Q: The target is a C2 domain-containing protein from Allacma fusca, possibly just one domain of it, and the binder is a 94-residue minibinder.

Target sequence: MFQNIYAILALGIFCQLSTSTLAVQNITISFFAADLNGCDDLSKCDAFVELLCVTSLSDGRDCGKTKYIQDDNYPVWPEEFTFSNTTGEVLRRWQIKVLDDDVAFNDVIATVVLPFEEFVKATETQRNHKIDLGGRGSLYVTRVNSS

Starting design: QKKKYDVKVNLIDEDPKKGVYFFMVELKDDDGKKFTSGLQFEKEDGRITFAFEKKLYQLDIKTNEYSDLDDEEIEEEIKELMEKIEEEVKKILQ

The two are predicted to dock like this:
């Protein structure tokens, strides 16, 4: 009676194919923003981005931040952030803060969440993903093709 | 040493009432390697801003002044690239 052997082999093959199609290796992202507001009344924002990673191993670890760009409500940040599965840690989503740099206290312009799979799907043909900051502007996440 | 790039620019978002436009710049080097960069154009201020190779560059098209945020001299190769990008942006928005 060898029916159980065939079923085990079929499941093993199917499972391996499924895990292979879900693997995402290297994704590199960068940021720019538009129409930021709610900063100093007399000046434009001194904006920067803080990036937290929610993964299979962490509920929110620091995975990067940009330098601030002085007096610009339409900043384009040159920093690139690369994510890889080689460590065995699976990225589930980013928590992204857009902040205004201040001498005493940094003001949070917005906090948004970007699921990793949503970003990958949204950027398959269009290399950019727009996130509305709730009337405080827009954040754009670019899928950089350098890796 | 001196790299040449094929430049492709695509409009990805716009706010014509505010005069702000966002483009994706795709570059292809002599080896066929592709790079993607974000670009912002502010029509009323006459300002182009784009990121390239982890640096930020600005062009004031009213004064034809180039700068970067790291206070480094801009190489002629980069100025030529910025001029090509500006031409493509203007064609799209004409």
């Amino acid at each position: 009676m060898f029916q159980n052997i065939y079923a085990i082999l079929a499941l093993g093959i199917f499972c391996q194919l499924s895990t292979s199609t879900l693997a995402v290796q290297n994704i590199t992202i960068s940021f720019f923003a538009a129409d930021l507001n709610g900063c100093d009344d007399l000046s434009k924002c001194d904006a920067f981005v803080e990036l937290l990673c929610v993964t299979s191993l962490s509920d929110g670890r620091d995975c990067g931040k940009t330098k601030y760009i002085q007096d610009d409500n339409y900043p384009v940040w040159p920093e690139e952030f690369t994510f890889s599965n080689t460590t065995g840690e699976v990225l589930r989503r980013w928590q992204i803060k857009v902040l205004d740099d201040d001498v005493a206290f940094n003001d949070v312009i917005a906090t948004v969440v970007l699921p990793f799979e949503e970003f990958v799907k949204a950027t398959e043909t269009q290399r950019n993903h727009k996130i509305d900051l709730g009337g405080r502007g827009s954040l754009y996440v670019t899928r950089v093709n350098s890796s | 040493q001196k790299k040449k790039y094929d430049v492709k620019v695509n409009l990805i978002d716009e706010d014509p009432k505010k005069g702000v436009y966002f483009f994706m710049v795709e570059l292809k080097d002599d080896d066929g390697k592709k790079f993607t960069s974000g670009l912002q154009f502010e029509k009323e201020d006459g300002r182009i801003t784009f990121a390239f190779e982890k640096k930020l560059y600005q062009l004031d098209i009213k004064t034809n002044e180039y700068s970067d945020l790291d206070d480094e001299e801009i190489e002629e190769e980069i100025k030529e690239l910025m001029e090509k990008i500006e031409e493509e942006v203007k064609k799209i928005l004409q």

How does this design sit on the target?

A: It has no placement that can be trusted, so no contacts can be assigned. All complexes here are computer models, and the binding outcomes are predictions drawn from them, not measurements.

Q: The first step is A51M, in the binder's fourth strand, where Ala51 has no established partner. What happens?

A: The replacement is predicted to weaken binding. The binder still has no reliable position, so contacts cannot explain why.

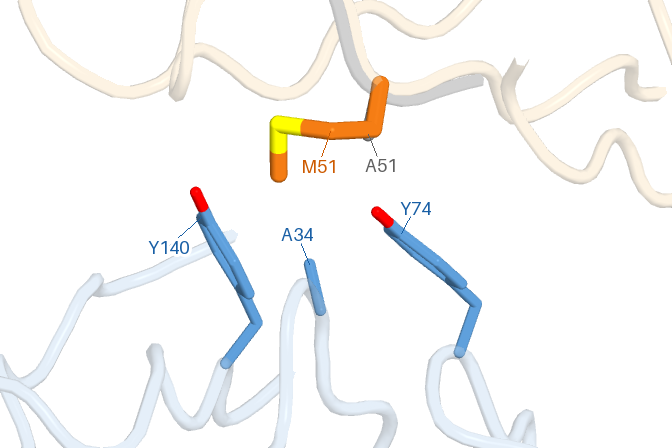
A51M near target Ala34, Tyr74 and Tyr140, with the old binder laid onto the new pose; close-ups show the old side chain gray, the new one orange and target residues blue. Only one of the repeated predictions is pictured each time, with dashes for its possible hydrogen bonds; some don't hold up in repeat predictions, and the text doesn't count them.

Q: What about T49Y, at another residue of that strand without known contacts?

A: The modelled interaction gets weaker. Placement remains uncertain, leaving no structural explanation, and the starting design stays the running best.

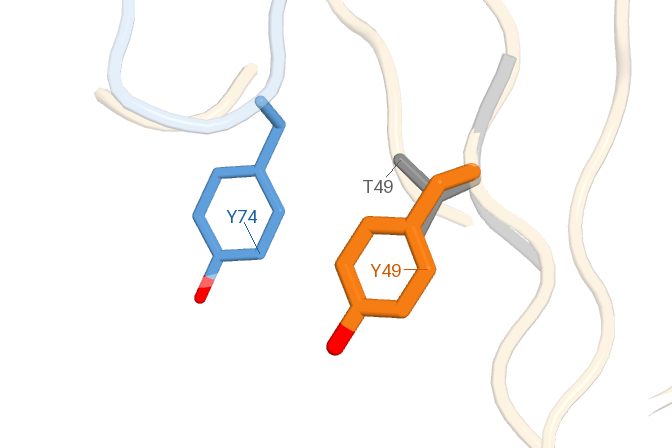
T49Y near target Tyr74, with the old binder laid onto the new pose.

Q: K54G removes a long, positive side chain from a binder loop, again with no defined partner. How does it fare?

A: It is predicted to strengthen binding and becomes the running best. The binder now takes a credible position, with Gly54 just grazing target Pro78 and Glu80. So little contact suggests an indirect benefit: glycine may let the loop turn more easily or leave room for the target.

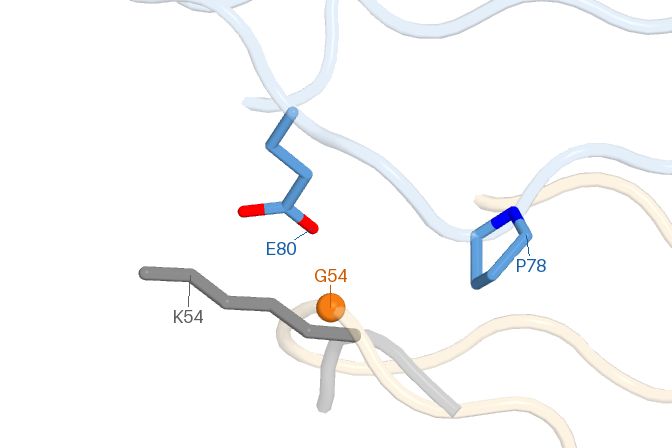
K54G with target Pro78 and Glu80.

Q: Binder Phe22, in the second strand, rests against target Phe32, Ala33, Ala34, Tyr74 and Val76. What does F22W do?

A: Predicted binding weakens, and the placement becomes unreliable. The larger ring system may not fit a hydrophobic patch that phenylalanine already fills.

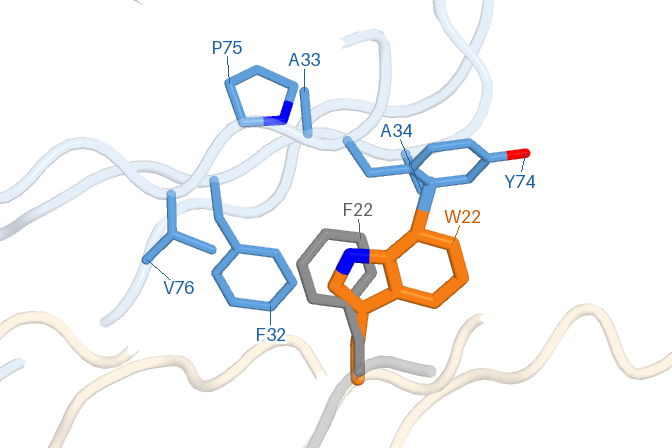
F22W with target Phe32, Ala33, Ala34, Tyr74, Pro75 and Val76.

Q: In the binder's third strand, Gln40 hydrogen-bonds to the backbone of target Tyr74. And Q40E?

A: The modelled interaction gets much weaker, with no dependable pose left. Glutamate cannot donate a hydrogen bond as glutamine can, and its negative charge is probably unwelcome near target Asp72.

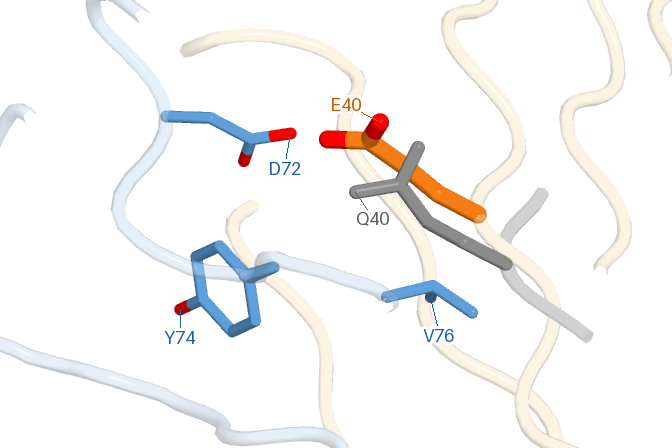
Q40E with target Asp72, Tyr74 and Val76.

Q: I12L, K34I and A51E come together. Binder Ile12 lies against target Phe32, Lys34 brushes Val144 and Asn145, and Ala51 meets Pro78. What follows?

A: The combination is predicted to weaken binding sharply, and the binder loses its defined position. Glu51 might put a charge against the proline and near target Glu80, but no single replacement can be blamed.

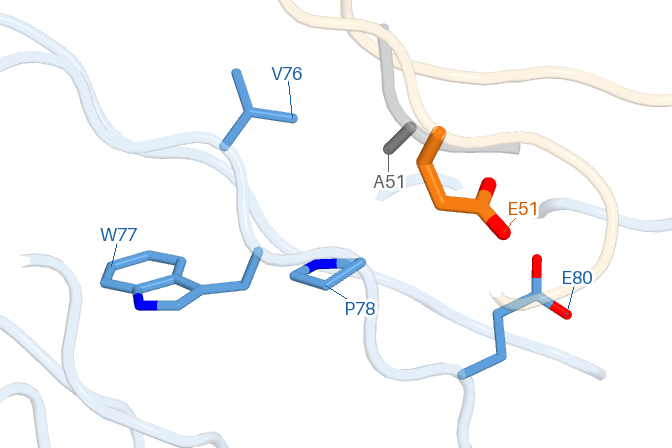
A51E with target Val76, Trp77, Pro78 and Glu80, the variant laid onto the earlier design's pose.

Q: Binder Asp13, in the first strand, touches and hydrogen-bonds to target Tyr140, while Leu56, in the fifth, covers Val76 and Pro78. How do D13G and L56I fare together?

A: Modelled binding is far weaker, and the pose is no longer trustworthy. Glycine gives up the hydrogen-bonding side chain and may loosen the strand, while isoleucine reshapes a hydrophobic contact. Either could be responsible.

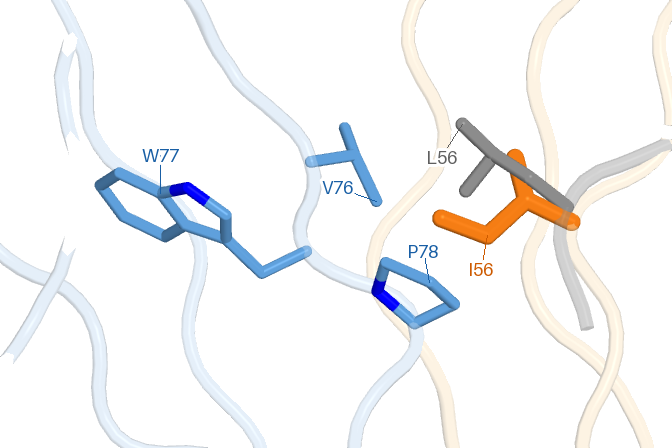
L56I with target Val76, Trp77 and Pro78, the variant laid onto the earlier design's pose.

Q: Binder Met24, in the second strand, nestles against target Phe32, Asn128 and Thr142. What comes of M24F?

A: A weaker interaction is predicted, without a settled placement. Flexible methionine can probably follow this surface in a way that a rigid ring cannot.

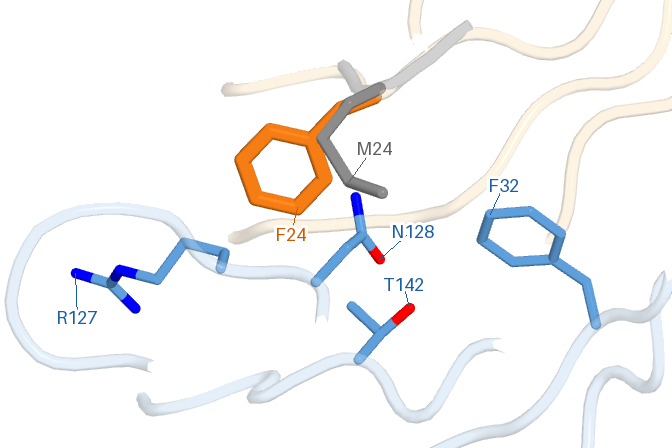
M24F with target Phe32, Arg127, Asn128 and Thr142.

Q: And M24Y at that same site, paired with K55W, where binder Lys55 only skims target Pro78?

A: The modelled interaction weakens greatly, and the binder's position is again uncertain. This fits the idea that rings suit position 24 poorly, although the bulky Trp55 may contribute.

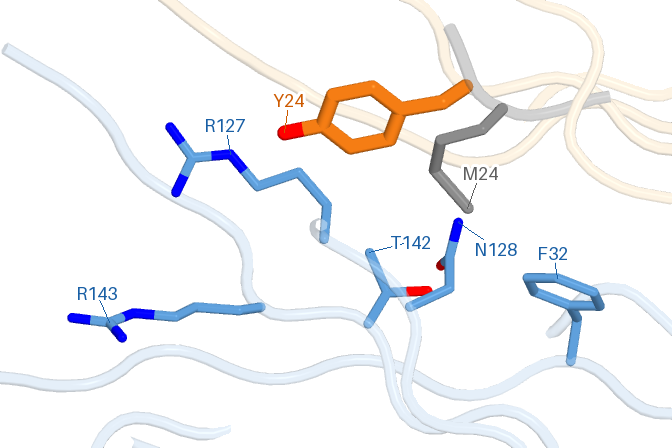
M24Y with target Phe32, Arg127, Asn128, Thr142 and Arg143.

Q: Binder Lys18, in a loop, forms a salt bridge with target Asp35 and leans on Tyr74. What if K18F joins A51V, beside target Pro78, and G54A, at the edge of Pro78 and Glu80?

A: Together they are predicted to weaken binding severely, leaving no reliable pose. Phenylalanine cannot keep the salt bridge, and the other replacements add bulk near Pro78, but these effects cannot be separated.

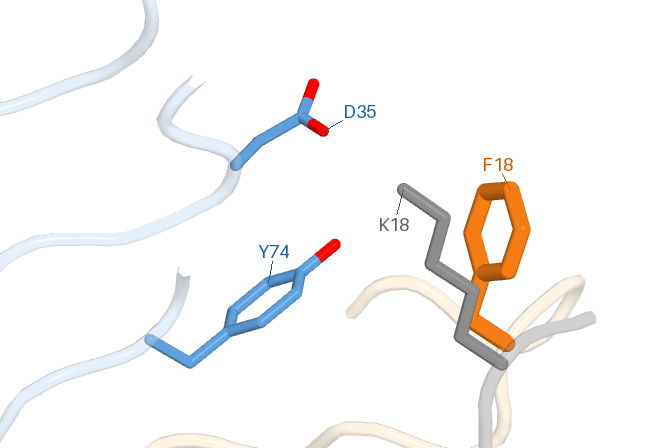
K18F with target Asp35 and Tyr74, the variant laid onto the earlier design's pose.

Q: Binder Thr36, in the third strand, contacts target Arg127 and Thr142, and its backbone hydrogen-bonds to that of Val144. What does T36N bring?

A: The modelled interaction gets stronger, so Asn36 joins Gly54 in the running best. It loses Thr142 but keeps the Arg127 contact and the backbone link to Val144. It also hydrogen-bonds to the backbone of Arg143, which may account for the gain.

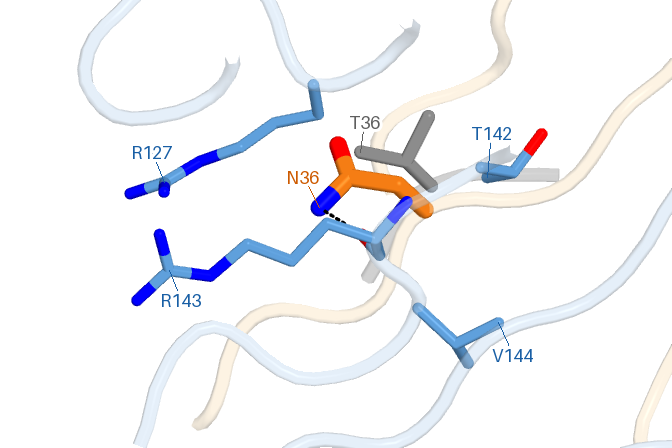
T36N with target Arg127, Thr142, Arg143 and Val144.

Q: N36V changes that same residue, and Q40K accompanies it, replacing the glutamine bonded to target Tyr74's backbone. What is the result?

A: This pair is predicted to strengthen binding greatly, and both carry forward. Val36 loses the Arg143 bond but lies against target Arg127, Thr142 and Val144, with the backbone link intact. Lys40 keeps the bond to Tyr74, rests along Tyr74 and Val76, and forms a salt bridge with Asp72. A favorable charge pairing would agree with the Q40E result, though this step cannot divide the credit.

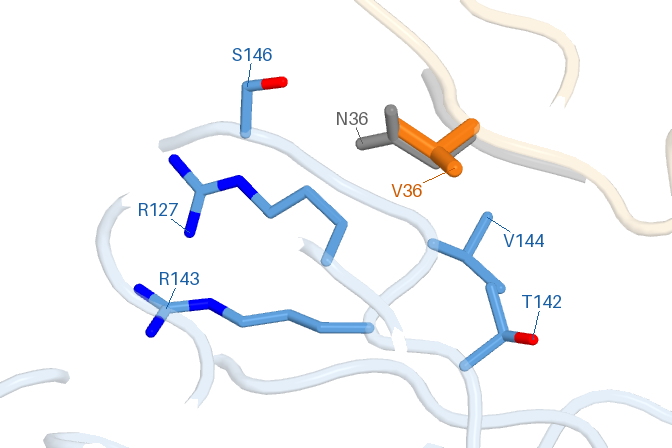
N36V with target Arg127, Thr142, Arg143, Val144 and Ser146.

Q: Binder Phe50, in the fourth strand, makes no lasting contact with the target. Does F50Y matter?

A: Predicted binding is essentially unchanged, and Phe50 stays. Tyr50 does not engage the target either, which probably explains it. Elsewhere, binder Met24 trades target Thr142 for Arg127, and Val36 loses its packing against Val144.

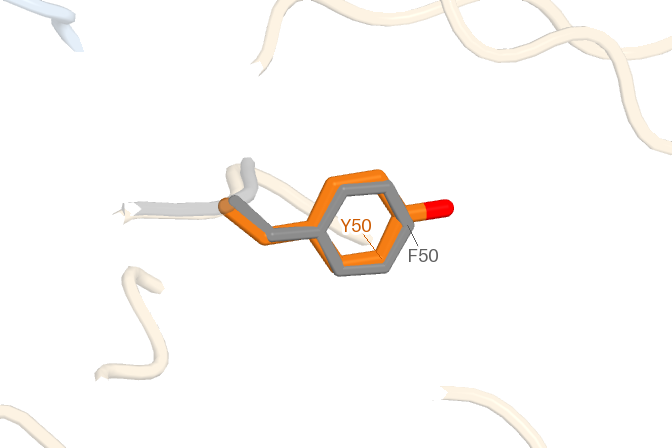
F50Y, with no target residue close enough to be drawn.

Q: What about F22Y, on the patch around target Phe32 and Tyr74, together with G54D, in the loop grazing Pro78 and Glu80?

A: The modelled interaction gets weaker. Tyr22 hydrogen-bonds to the backbones of target Ala33 and Tyr74 but loses Val76. Asp54 bonds to the backbone of Glu80 while bringing like charges together. Elsewhere, binder Asp13 gains a salt bridge with target Lys130, and Val36 loses its packing against Val144. Repulsion or the cost of burying a hydroxyl may outweigh the new bonds.

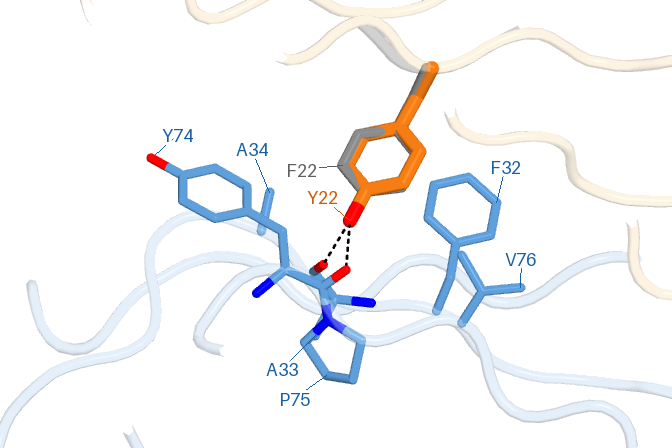
F22Y with target Phe32, Ala33, Ala34, Tyr74, Pro75 and Val76.

Q: Binder Val20, in the second strand, sits against target Tyr74. How does V20I compare?

A: The predicted interaction holds about level, so Val20 remains. Ile20 meets the same tyrosine, while binder Val36 loses its packing against target Val144. The extra carbon seems to add little.

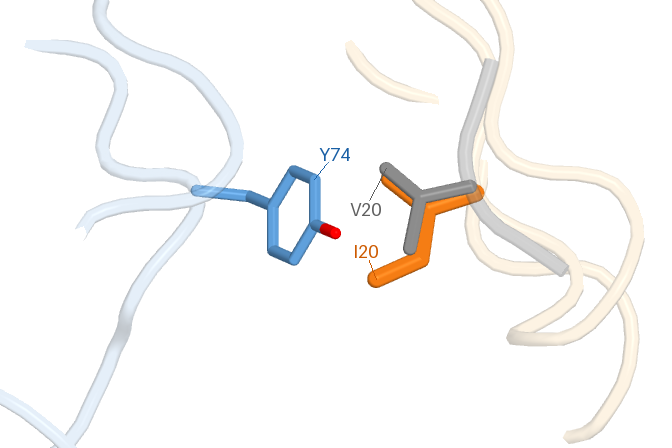
V20I with target Tyr74.

Q: Now take N10R, V36N and Q58Y. Binder Asn10, in the first strand, and Gln58, in the fifth, have no persistent target partners, while Val36 touches Arg127, Thr142 and Val144. What happens?

A: The step is predicted to strengthen binding, and all three enter the running best. Arg10 reaches target Gln126, lying against it and hydrogen-bonding to its backbone. Asn36 keeps Arg127 and the backbone link to Val144, without regaining the Arg143 bond, and Tyr58 has no regular partner. Arginine's reach is a plausible cause, but it is not isolated. Valine at 36 appears dispensable.

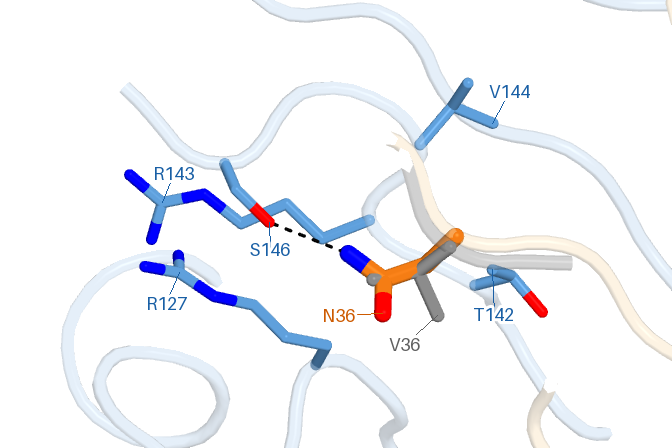
V36N with target Arg127, Thr142, Arg143, Val144 and Ser146.

Q: Binder Glu53, in a loop, has only a glancing contact with target Glu80. What does E53K do?

A: Modelled binding stays much the same, and Glu53 is retained. Lys53 hydrogen-bonds to Glu80 through its own backbone but forms no salt bridge, so the charge reversal probably goes unused.

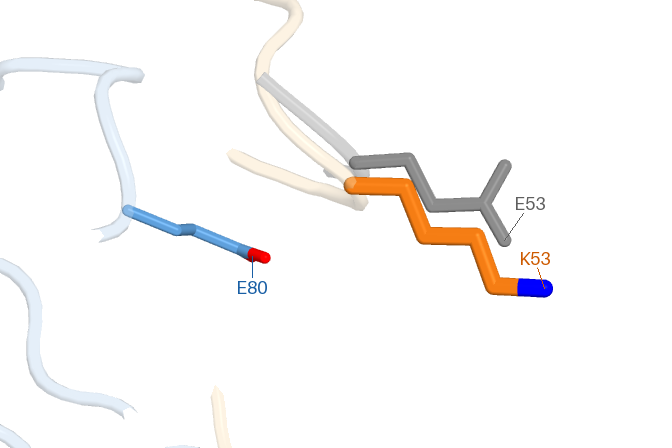
E53K with target Glu80.

Q: D6T changes a first-strand binder residue with no stable target contact. It comes with K40V, where Lys40 pairs with target Asp72, bonds to Tyr74's backbone and lies along Tyr74 and Val76. How do they fare?

A: The modelled interaction gets far weaker. Thr6 stays out of the interface, and Val40 keeps only the Val76 contact. Losing the salt bridge and hydrogen bond is the likely cause, though D6T could contribute indirectly.

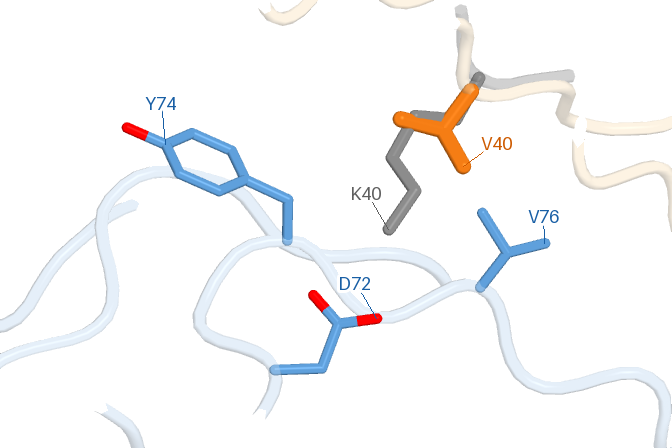
K40V with target Asp72, Tyr74 and Val76.

Q: Which design comes out best overall?

A: The one carrying N10R, T36N, Q40K, K54G and Q58Y. It has a well-defined modelled interface and is predicted to bind far more strongly than the start.

Final design: QKKKYDVKVRLIDEDPKKGVYFFMVELKDDDGKKFNSGLKFEKEDGRITFAFEGKLYYLDIKTNEYSDLDDEEIEEEIKELMEKIEEEVKKILQ

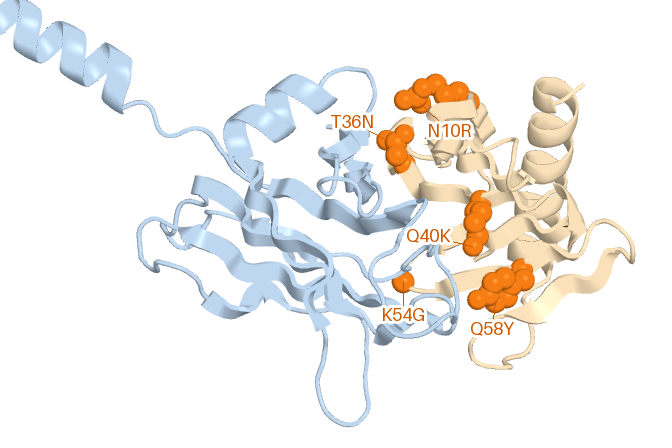
The whole final complex, with the target pale blue, the binder pale orange and side chains that differ from the start as orange spheres.

Q: What does this target want from a binder?

A: The predictions favor a hydrophobic center with well-matched side chains. Binder Phe22 covers target Phe32, Ala34 and Tyr74, Ile12 meets Phe32 and Asn128, flexible Met24 fits against Asn128 and Thr142, and Leu56 covers Val76 and Pro78. Valine or isoleucine serves at position 20, against Tyr74.

Around that center, they favor polar partners, most clearly a long, positive hydrogen-bond donor at binder position 40, facing target Asp72 and Tyr74's backbone. Binder Asp13 engages target Lys130 and Tyr140, and Arg10 reaches Gln126. Binder Asp15 and Lys18 also contact Tyr74, although Asp15 lies near the like-charged target Asp35. The backbones of binder residues 34 and 36 pair with target Ser146 and Val144, and both asparagine and valine appear at 36 in improved designs.

The predictions favor keeping glycine at 54 and, more tentatively, a small residue at 51. They argue against an acidic or short hydrophobic side chain at 40, a larger ring at 22 and aromatic rings at 24, and they suggest caution with negative charge beside target Glu80.